The starting design is an antibody Fv whose heavy (HC) and light (LC) chains both rest against the target, the CsgBAC operon transcriptional regulatory protein of Gammaproteobacteria, or possibly one domain of it.

Target: MLPLIELATRDLLPDSEAQLLTAKEQEIVNLVREGASNKRIALKLGISLSTVKTHMRNIFAKTDVVNRTELVAGGFLAHG

Starting design: VH: EVQLVESGGGLVQPGGSLRLSCAASGFTVDDYSIHWVRQAPGKGLEWVASIDPDEDVTSYADSVKGRFTISADTSKNTAYLQMNSLRAEDTAVYYCARLMSNAFAYWGQGTLVTVSS VL: DIQMTQSPSSLSASVGDRVTITCRASQSIIYALAWYQQKPGKAPKLLIYSASSLQSGVPSRFSGSRSGTDFTLTISSLQPEDFATYYCQQGYSNPYTFGQGTKVEIK

Structure prediction before any mutation:
Amino acid sequence: MLPLIELATRDLLPDSEAQLLTAKEQEIVNLVREGASNKRIALKLGISLSTVKTHMRNIFAKTDVVNRTELVAGGFLAHG
Amino acid sequence: EVQLVESGGGLVQPGGSLRLSCAASGFTVDDYSIHWVRQAPGKGLEWVASIDPDEDVTSYADSVKGRFTISADTSKNTAYLQMNSLRAEDTAVYYCARLMSNAFAYWGQGTLVTVSS
Amino acid sequence: DIQMTQSPSSLSASVGDRVTITCRASQSIIYALAWYQQKPGKAPKLLIYSASSLQSGVPSRFSGSRSGTDFTLTISSLQPEDFATYYCQQGYSNPYTFGQGTKVEIK
């Protein structure tokens, strides 16, 4: 029962994960939701591609996902 | 305005080859992933392939792996679907599409591929 | 692969009716669910993304909701232009998969 509750709780905790993202990280997540590539994000925000990749790694760690598809699919973005 | 225009469909015999084009305007193919989705006559929708411009990572549905190749040419702002070893079950309207929030927000008009003797 | 099961396969309704279409995922997809409208001879048109977010330019009579792995598209007051086939799609993982469709006929 606890493992199933914890999985359901992950679906129900998007606000707490959103509270952990910095303002810059949230900006990047919004562009990821639009489907923008890392190159497009770098151009839009006026930062280097390597900086975008660093933010992406930090965002993935904070939201416990492994790629962009999971980030966008997760409840973290659906409650935004 | 974002637009996608497919071309290259037609009649082809089983075992034949065909290359579809997806000409993009209003964005560059280097900035967004391009996807192909097909619909057999009277049937539902099936995702076929995608190309992610960040690392040119390609993905394919199991039904087409090893036979179809997706690519993009930034200088022409066009994505392609090379279809080899075509089978009757590949008969469909082929759409190119672009994702937003893991949903297909932009679609072309489609191009018909008919695989028949 | 994640299977998406739509119901009903078809329905008939009168203008002004409230219409409900459901879609069930074979496993959790969180909120990664889209709804499309398709008219004969046309490409699909995105209505709802992320389970409940209304796409730009789509009338507010369309809405989406989620209860676990069950998702619902609602048309609050059916209009003559809503005659179409409707599809759900999961965007949780590759391969992206679609429901089999629901044909809505206007009486």

Numbering runs sequentially along each chain, and residues without HC or LC belong to the target. HC Asp30, HC Asp31, HC Tyr32 and HC Asp54 gather around the target's Gly35–Ser37 loop and the helix after it. CDR-H3 meets helical Arg33, Glu34, Thr69 and Val72, while LC Ala32 lies against Ala73. All structures and outcomes here are computed predictions, not laboratory measurements.

Problem: A candidate has tyrosine in place of HC Asp30, which pairs with Lys39, and glutamate in place of LC Ile30, which grazes Ala73–Gly75. What is the predicted effect on binding?

Solution: Decline. The starting design remains the working design. LC Glu30 rests on Ala73 and HC Asp54 gains a salt bridge to Arg68, but the bridge to Lys39 disappears. That loss may matter, though neither replacement is tested alone.

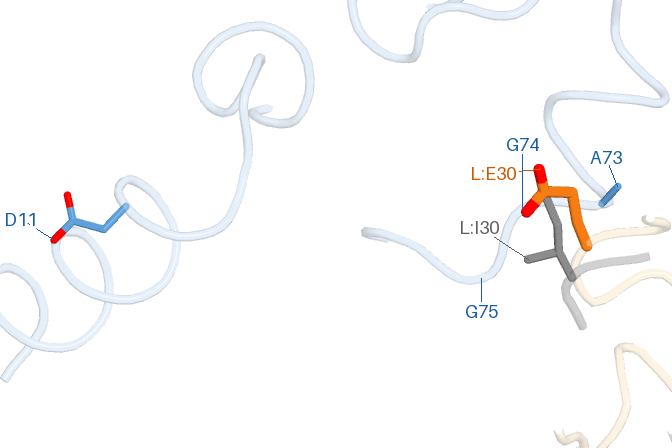
Glutamate in place of LC Ile30 near Asp11 and Ala73–Gly75, with the old side chain gray, the new orange and target residues blue. Only one of the repeated predictions is pictured each time, with dashes for its possible hydrogen bonds; some don't hold up in repeat predictions, and the text doesn't count them.

Problem: HC Asp31 hydrogen-bonds to Ser37 through its backbone and leans on Arg40. Does tryptophan in its place hurt predicted binding?

Solution: No, it helps, and joins the working design. Those contacts persist, while HC Asp54 pairs with Arg68 and LC Ile30 settles against Ala73. The broad indole ring may cover Arg40 better than aspartate can.

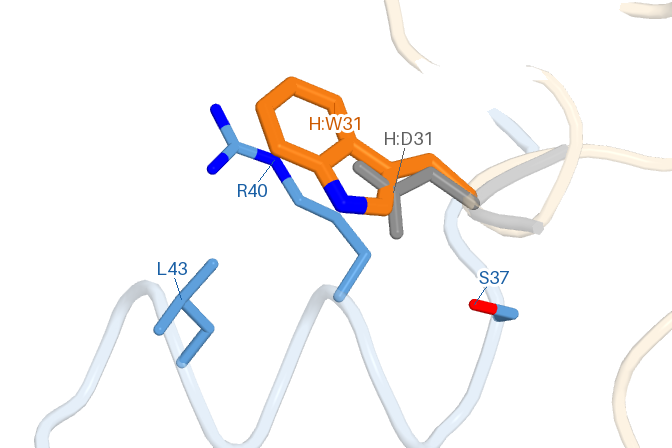
Tryptophan in place of HC Asp31, with Ser37, Arg40 and Leu43.

Problem: HC Tyr32 lies against Gly35 and Ala36. Is a candidate with lysine in its place worth synthesizing for tighter binding?

Solution: No, it is predicted to bind far worse, so tyrosine stays. No reliable bound arrangement emerges. These small loop residues plausibly suit a flat ring better than a flexible, charged chain.

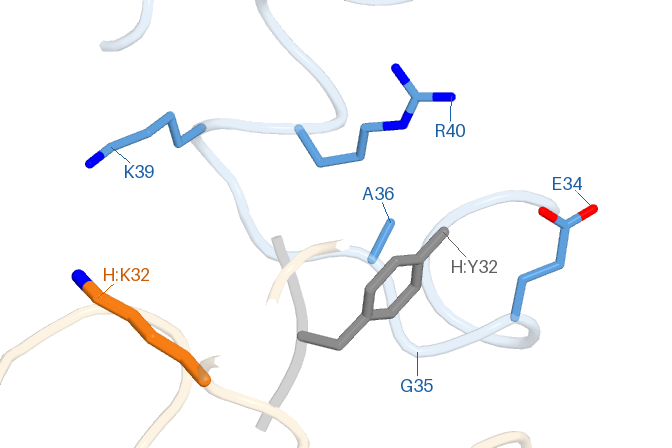
Lysine in place of HC Tyr32, overlaid on the earlier pose, with Glu34, Gly35, Ala36 and Arg40.

Problem: A candidate has glutamate in place of both HC Tyr32, which covers Gly35 and Ala36, and LC Tyr31, which shares a backbone hydrogen bond with Ala73 and touches Gly74. What word describes the expected change in binding?

Solution: Decline, and a large one. Neither replacement is kept. The complex cannot be modelled with confidence, so trading aromatic surface for charge is only a possible cause.

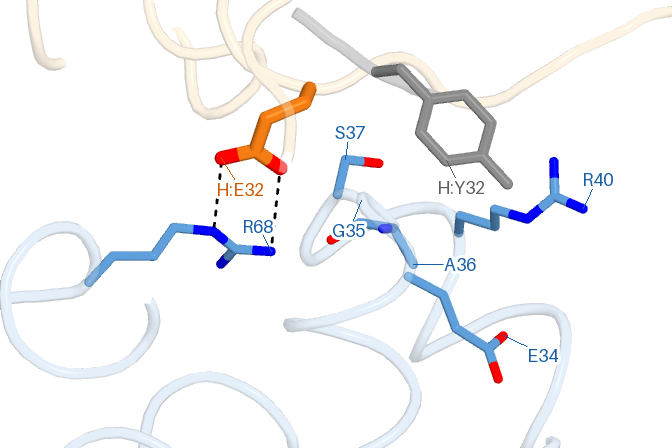
Glutamate in place of HC Tyr32, with Glu34–Ser37, Arg40 and Arg68.

Problem: LC Tyr92, in CDR-L3, rests on Ala73. Does phenylalanine in its place weaken modelled binding?

Solution: No, it is essentially unchanged, and tyrosine stays. The ring still meets Ala73, suggesting that the hydroxyl adds little.

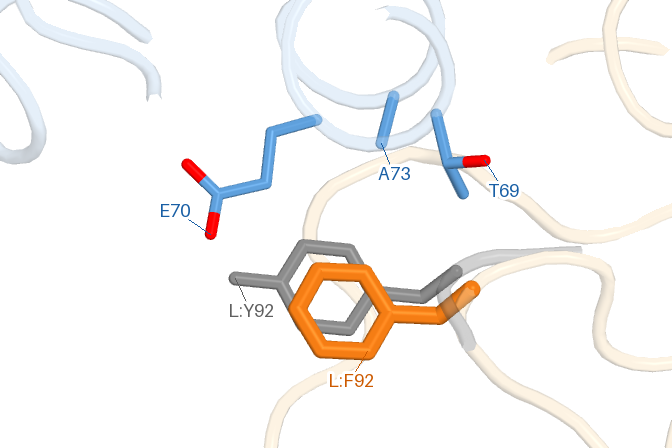
Phenylalanine in place of LC Tyr92, with Thr69, Glu70 and Ala73.

Problem: HC Asp54, in CDR-H2, sits against Ser37 and Asn38, hydrogen-bonds to the Asn38 backbone and pairs with Arg68. Is glycine in its place worth making for tighter binding?

Solution: No, predicted binding is much weaker, and aspartate stays. Glycine only brushes Ser37 and Lys39, and LC Tyr31 leaves Gly74. A new hydrogen bond from HC Glu55 to Asn38 apparently cannot make up for the missing carboxylate.

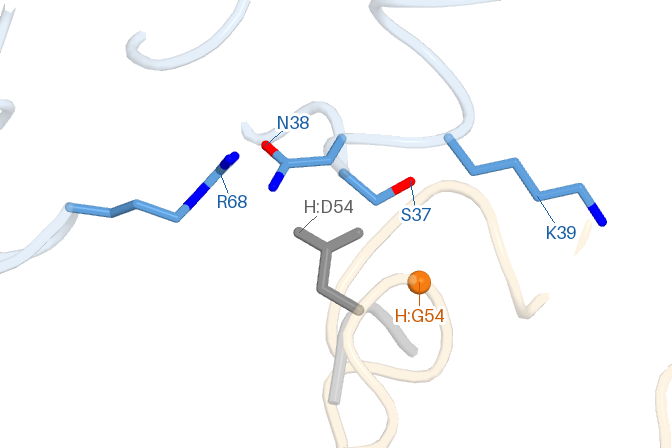
Glycine in place of HC Asp54, with Ser37–Lys39 and Arg68.

Problem: A candidate has aspartate in place of both HC Trp31, which contacts Ser37 and Arg40, and HC Met100, which lies against Glu34. What happens to predicted binding?

Solution: Decline, by a wide margin, so the working design stands. No trustworthy pose is found. An acid beside Glu34 may be repelled, but the helpful tryptophan is also gone, so the blame cannot be divided.

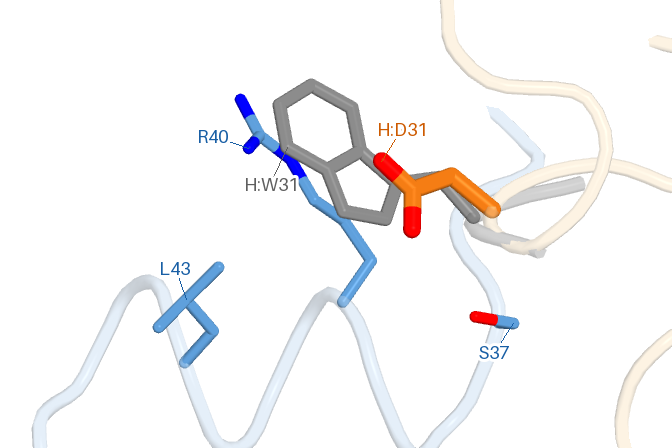
Aspartate in place of HC Trp31, with Ser37, Arg40 and Leu43.

Problem: HC Ser101, in CDR-H3, hydrogen-bonds to the Arg33 backbone through both its backbone and its hydroxyl. Does alanine in its place hurt computed binding?

Solution: No, it helps, and is carried forward. Only the bond between backbones remains. Perhaps the hydroxyl's bond does not repay the cost of shedding water.

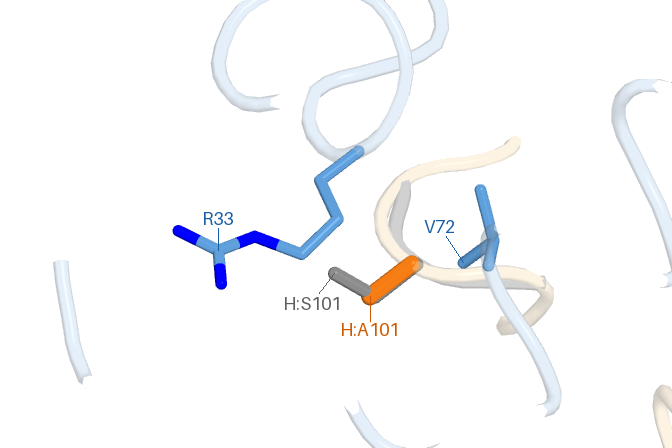
Alanine in place of HC Ser101, with Arg33 and Val72.

Problem: LC Ile29, in CDR-L1, scarcely reaches Ala73. Would methionine in its place merit synthesis for tighter binding?

Solution: Probably not, as predicted binding looks unchanged, and isoleucine stays. Methionine is equally peripheral. LC Ile30 and LC Tyr31 lose contacts with Ala73, apparently at little cost.

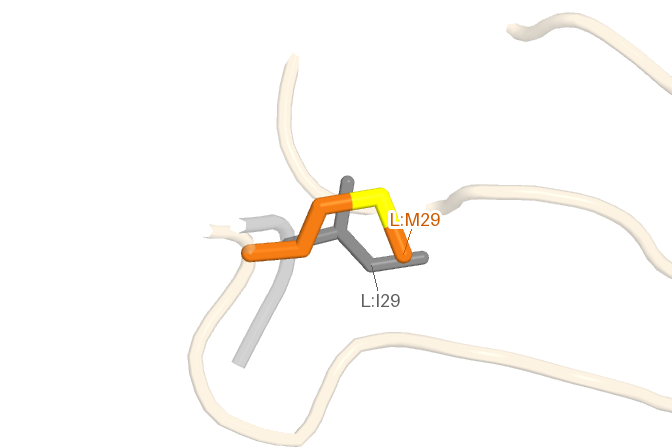
Methionine in place of LC Ile29.

Problem: A candidate has aspartate in place of HC Trp31, beside Ser37 and Arg40, and valine in place of HC Asn102, which hydrogen-bonds to the Thr69 backbone and touches Val72. Which word sums up the predicted effect?

Solution: Decline, a steep one, and neither is kept. HC Asp31 retains tryptophan's partners, and valine still meets Val72 but cannot bond to Thr69. Losing that bond and losing the indole may both contribute.

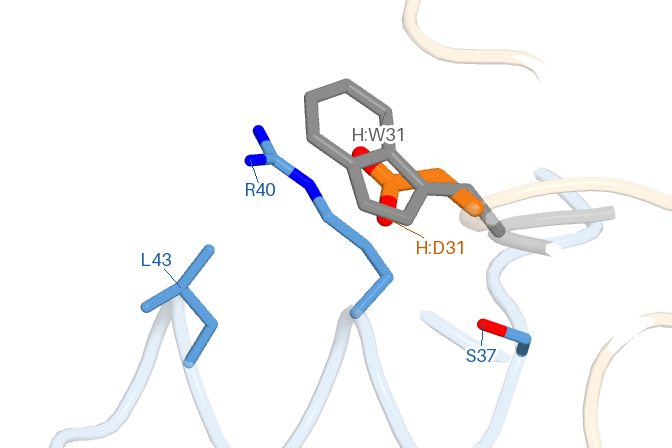
Aspartate in place of HC Trp31, beside Ser37, Arg40 and Leu43.

Problem: A candidate has tyrosine in place of HC Ala101 and tryptophan in place of LC Tyr31. The old residues make backbone hydrogen bonds with Arg33 and Ala73, respectively. Does the pair hurt predicted binding?

Solution: No, it helps, and both enter the working design. HC Tyr101 keeps the backbone bond and also lies against Arg33. LC Trp31 merely grazes Ala73, which LC Tyr92 no longer presses on. The added Arg33 contact seems the likelier cause, though this pair alone cannot show it.

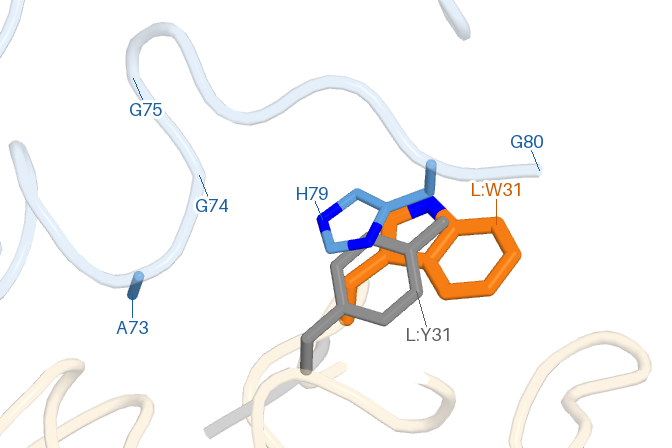
Tryptophan in place of LC Tyr31, with Ala73–Gly75, His79 and Gly80.

Problem: HC Tyr101 now bonds to and covers Arg33. Is serine in its place worth synthesizing for tighter binding?

Solution: No, it is expected to bind far worse, so tyrosine stays. Serine restores the second hydrogen bond to Arg33, and LC contacts with Ala73 and Gly74 return. The ring's fit against Arg33 appears to outweigh them all.

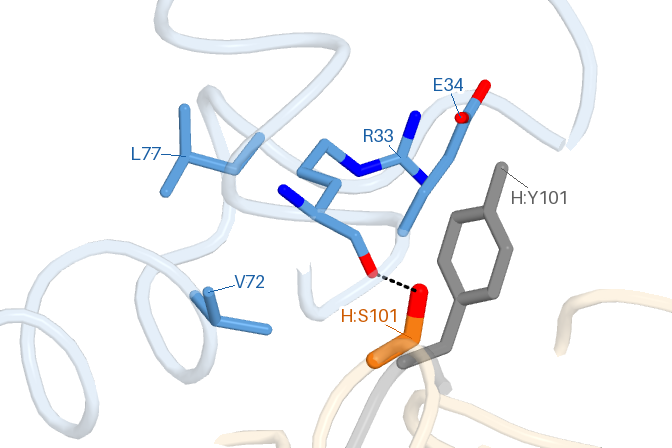
Serine in place of HC Tyr101, with Arg33, Glu34, Val72 and Leu77.

Problem: A candidate has only glutamate in place of HC Tyr32, the ring over Gly35 and Ala36. What is the modelled effect on binding?

Solution: Decline, again large, and tyrosine is retained. Glutamate touches Gly35 but loses Ala36. As with lysine, a charged chain seems a poor cover for this loop.

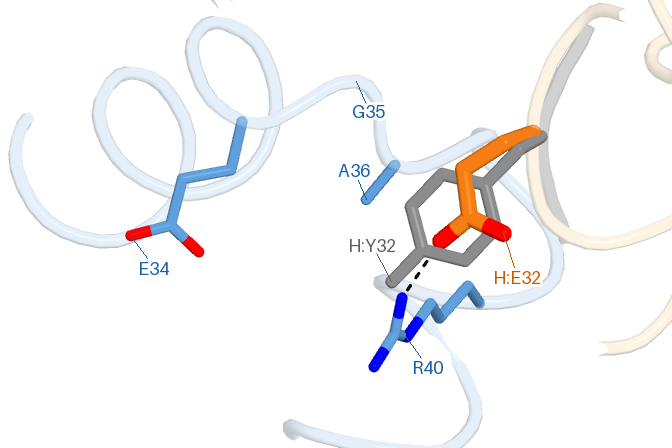
Glutamate in place of HC Tyr32, with Glu34–Ala36 and Arg40.

Problem: A candidate has glutamine in place of HC Asp52, which skims Arg68, and histidine in place of HC Asp54, which engages Ser37, Asn38 and Arg68. Does this hurt predicted binding?

Solution: Yes, severely, and both are dropped. Glutamine still skims Arg68, histidine turns to Lys39 and Leu49, and HC Glu55 bonds to Asn38. The earlier glycine result suggests that losing HC Asp54's bonds could explain much of the fall.

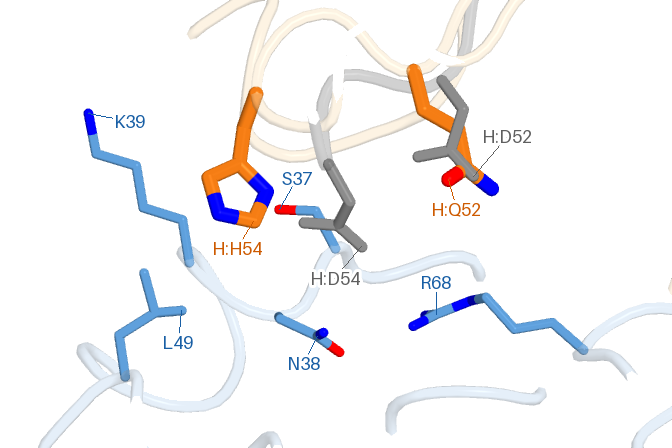
Histidine in place of HC Asp54 and glutamine in place of HC Asp52, with Ser37–Lys39, Leu49 and Arg68.

Problem: LC Gly91, in CDR-L3, lightly touches Thr69 and Ala73. Is proline in its place worth making for tighter binding?

Solution: No, it is predicted to bind worse, and glycine stays. Proline grazes Thr69 and LC Tyr92 gains a hydrogen bond to Glu70, but HC Asp54 loses Arg68, LC Ile30 loses Gly74 and LC Ala32 loses Ala73. The rigid ring may shift how both chains sit.

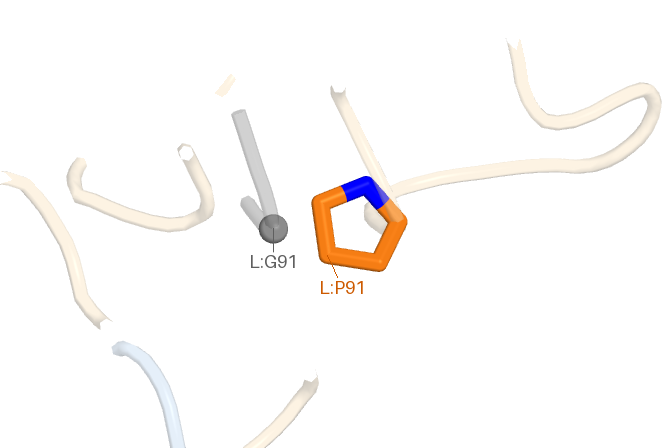
Proline in place of LC Gly91.

Problem: LC Trp31 makes only glancing contact with Ala73. With tyrosine in its place, what word describes the predicted change in binding?

Solution: None, essentially, so tryptophan stays. Tyrosine rests on Leu77 instead. Either ring seems to serve, which points to HC Tyr101 as the source of the earlier paired gain.

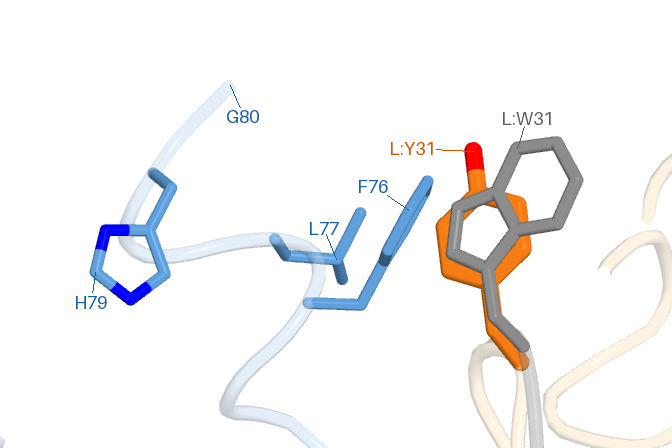
Tyrosine in place of LC Trp31, with Phe76, Leu77, His79 and Gly80.

The best design overall carries HC Trp31, HC Tyr101 and LC Trp31. It is predicted to bind far better than the starting design, with a confidently modelled interface.

Final design: VH: EVQLVESGGGLVQPGGSLRLSCAASGFTVDWYSIHWVRQAPGKGLEWVASIDPDEDVTSYADSVKGRFTISADTSKNTAYLQMNSLRAEDTAVYYCARLMYNAFAYWGQGTLVTVSS VL: DIQMTQSPSSLSASVGDRVTITCRASQSIIWALAWYQQKPGKAPKLLIYSASSLQSGVPSRFSGSRSGTDFTLTISSLQPEDFATYYCQQGYSNPYTFGQGTKVEIK

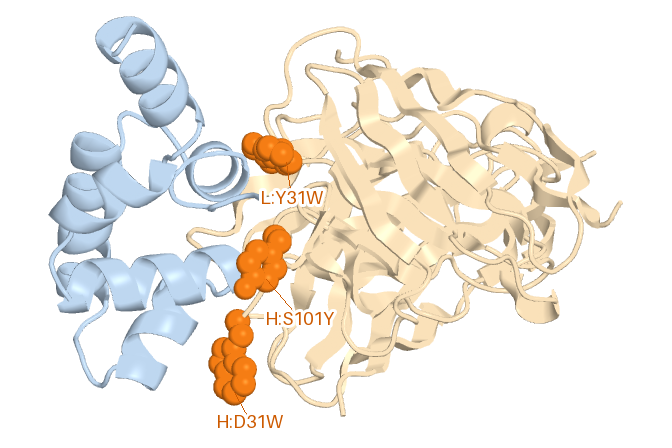
The final complex, with the target pale blue, the binder pale orange and side chains that differ from the start as orange spheres.

The predictions favor aromatic side chains at three places: HC Trp31 against Arg40, HC Tyr32 over Gly35 and Ala36, and HC Tyr101 against Arg33. They also favor a short acid, HC Asp54, that can engage both the Asn38 backbone and Arg68. It seems prudent to keep HC Asp30 at Lys39, HC Met100 at Glu34 and HC Asn102 at Thr69, although each is replaced only alongside another residue.

The LC side appears more tolerant, accepting conservative replacements at positions 29, 31 and 92 without predicted gain. The predictions argue against charge at HC 32, removing the carboxylate at HC 54, serine at HC 101 and proline at LC 91.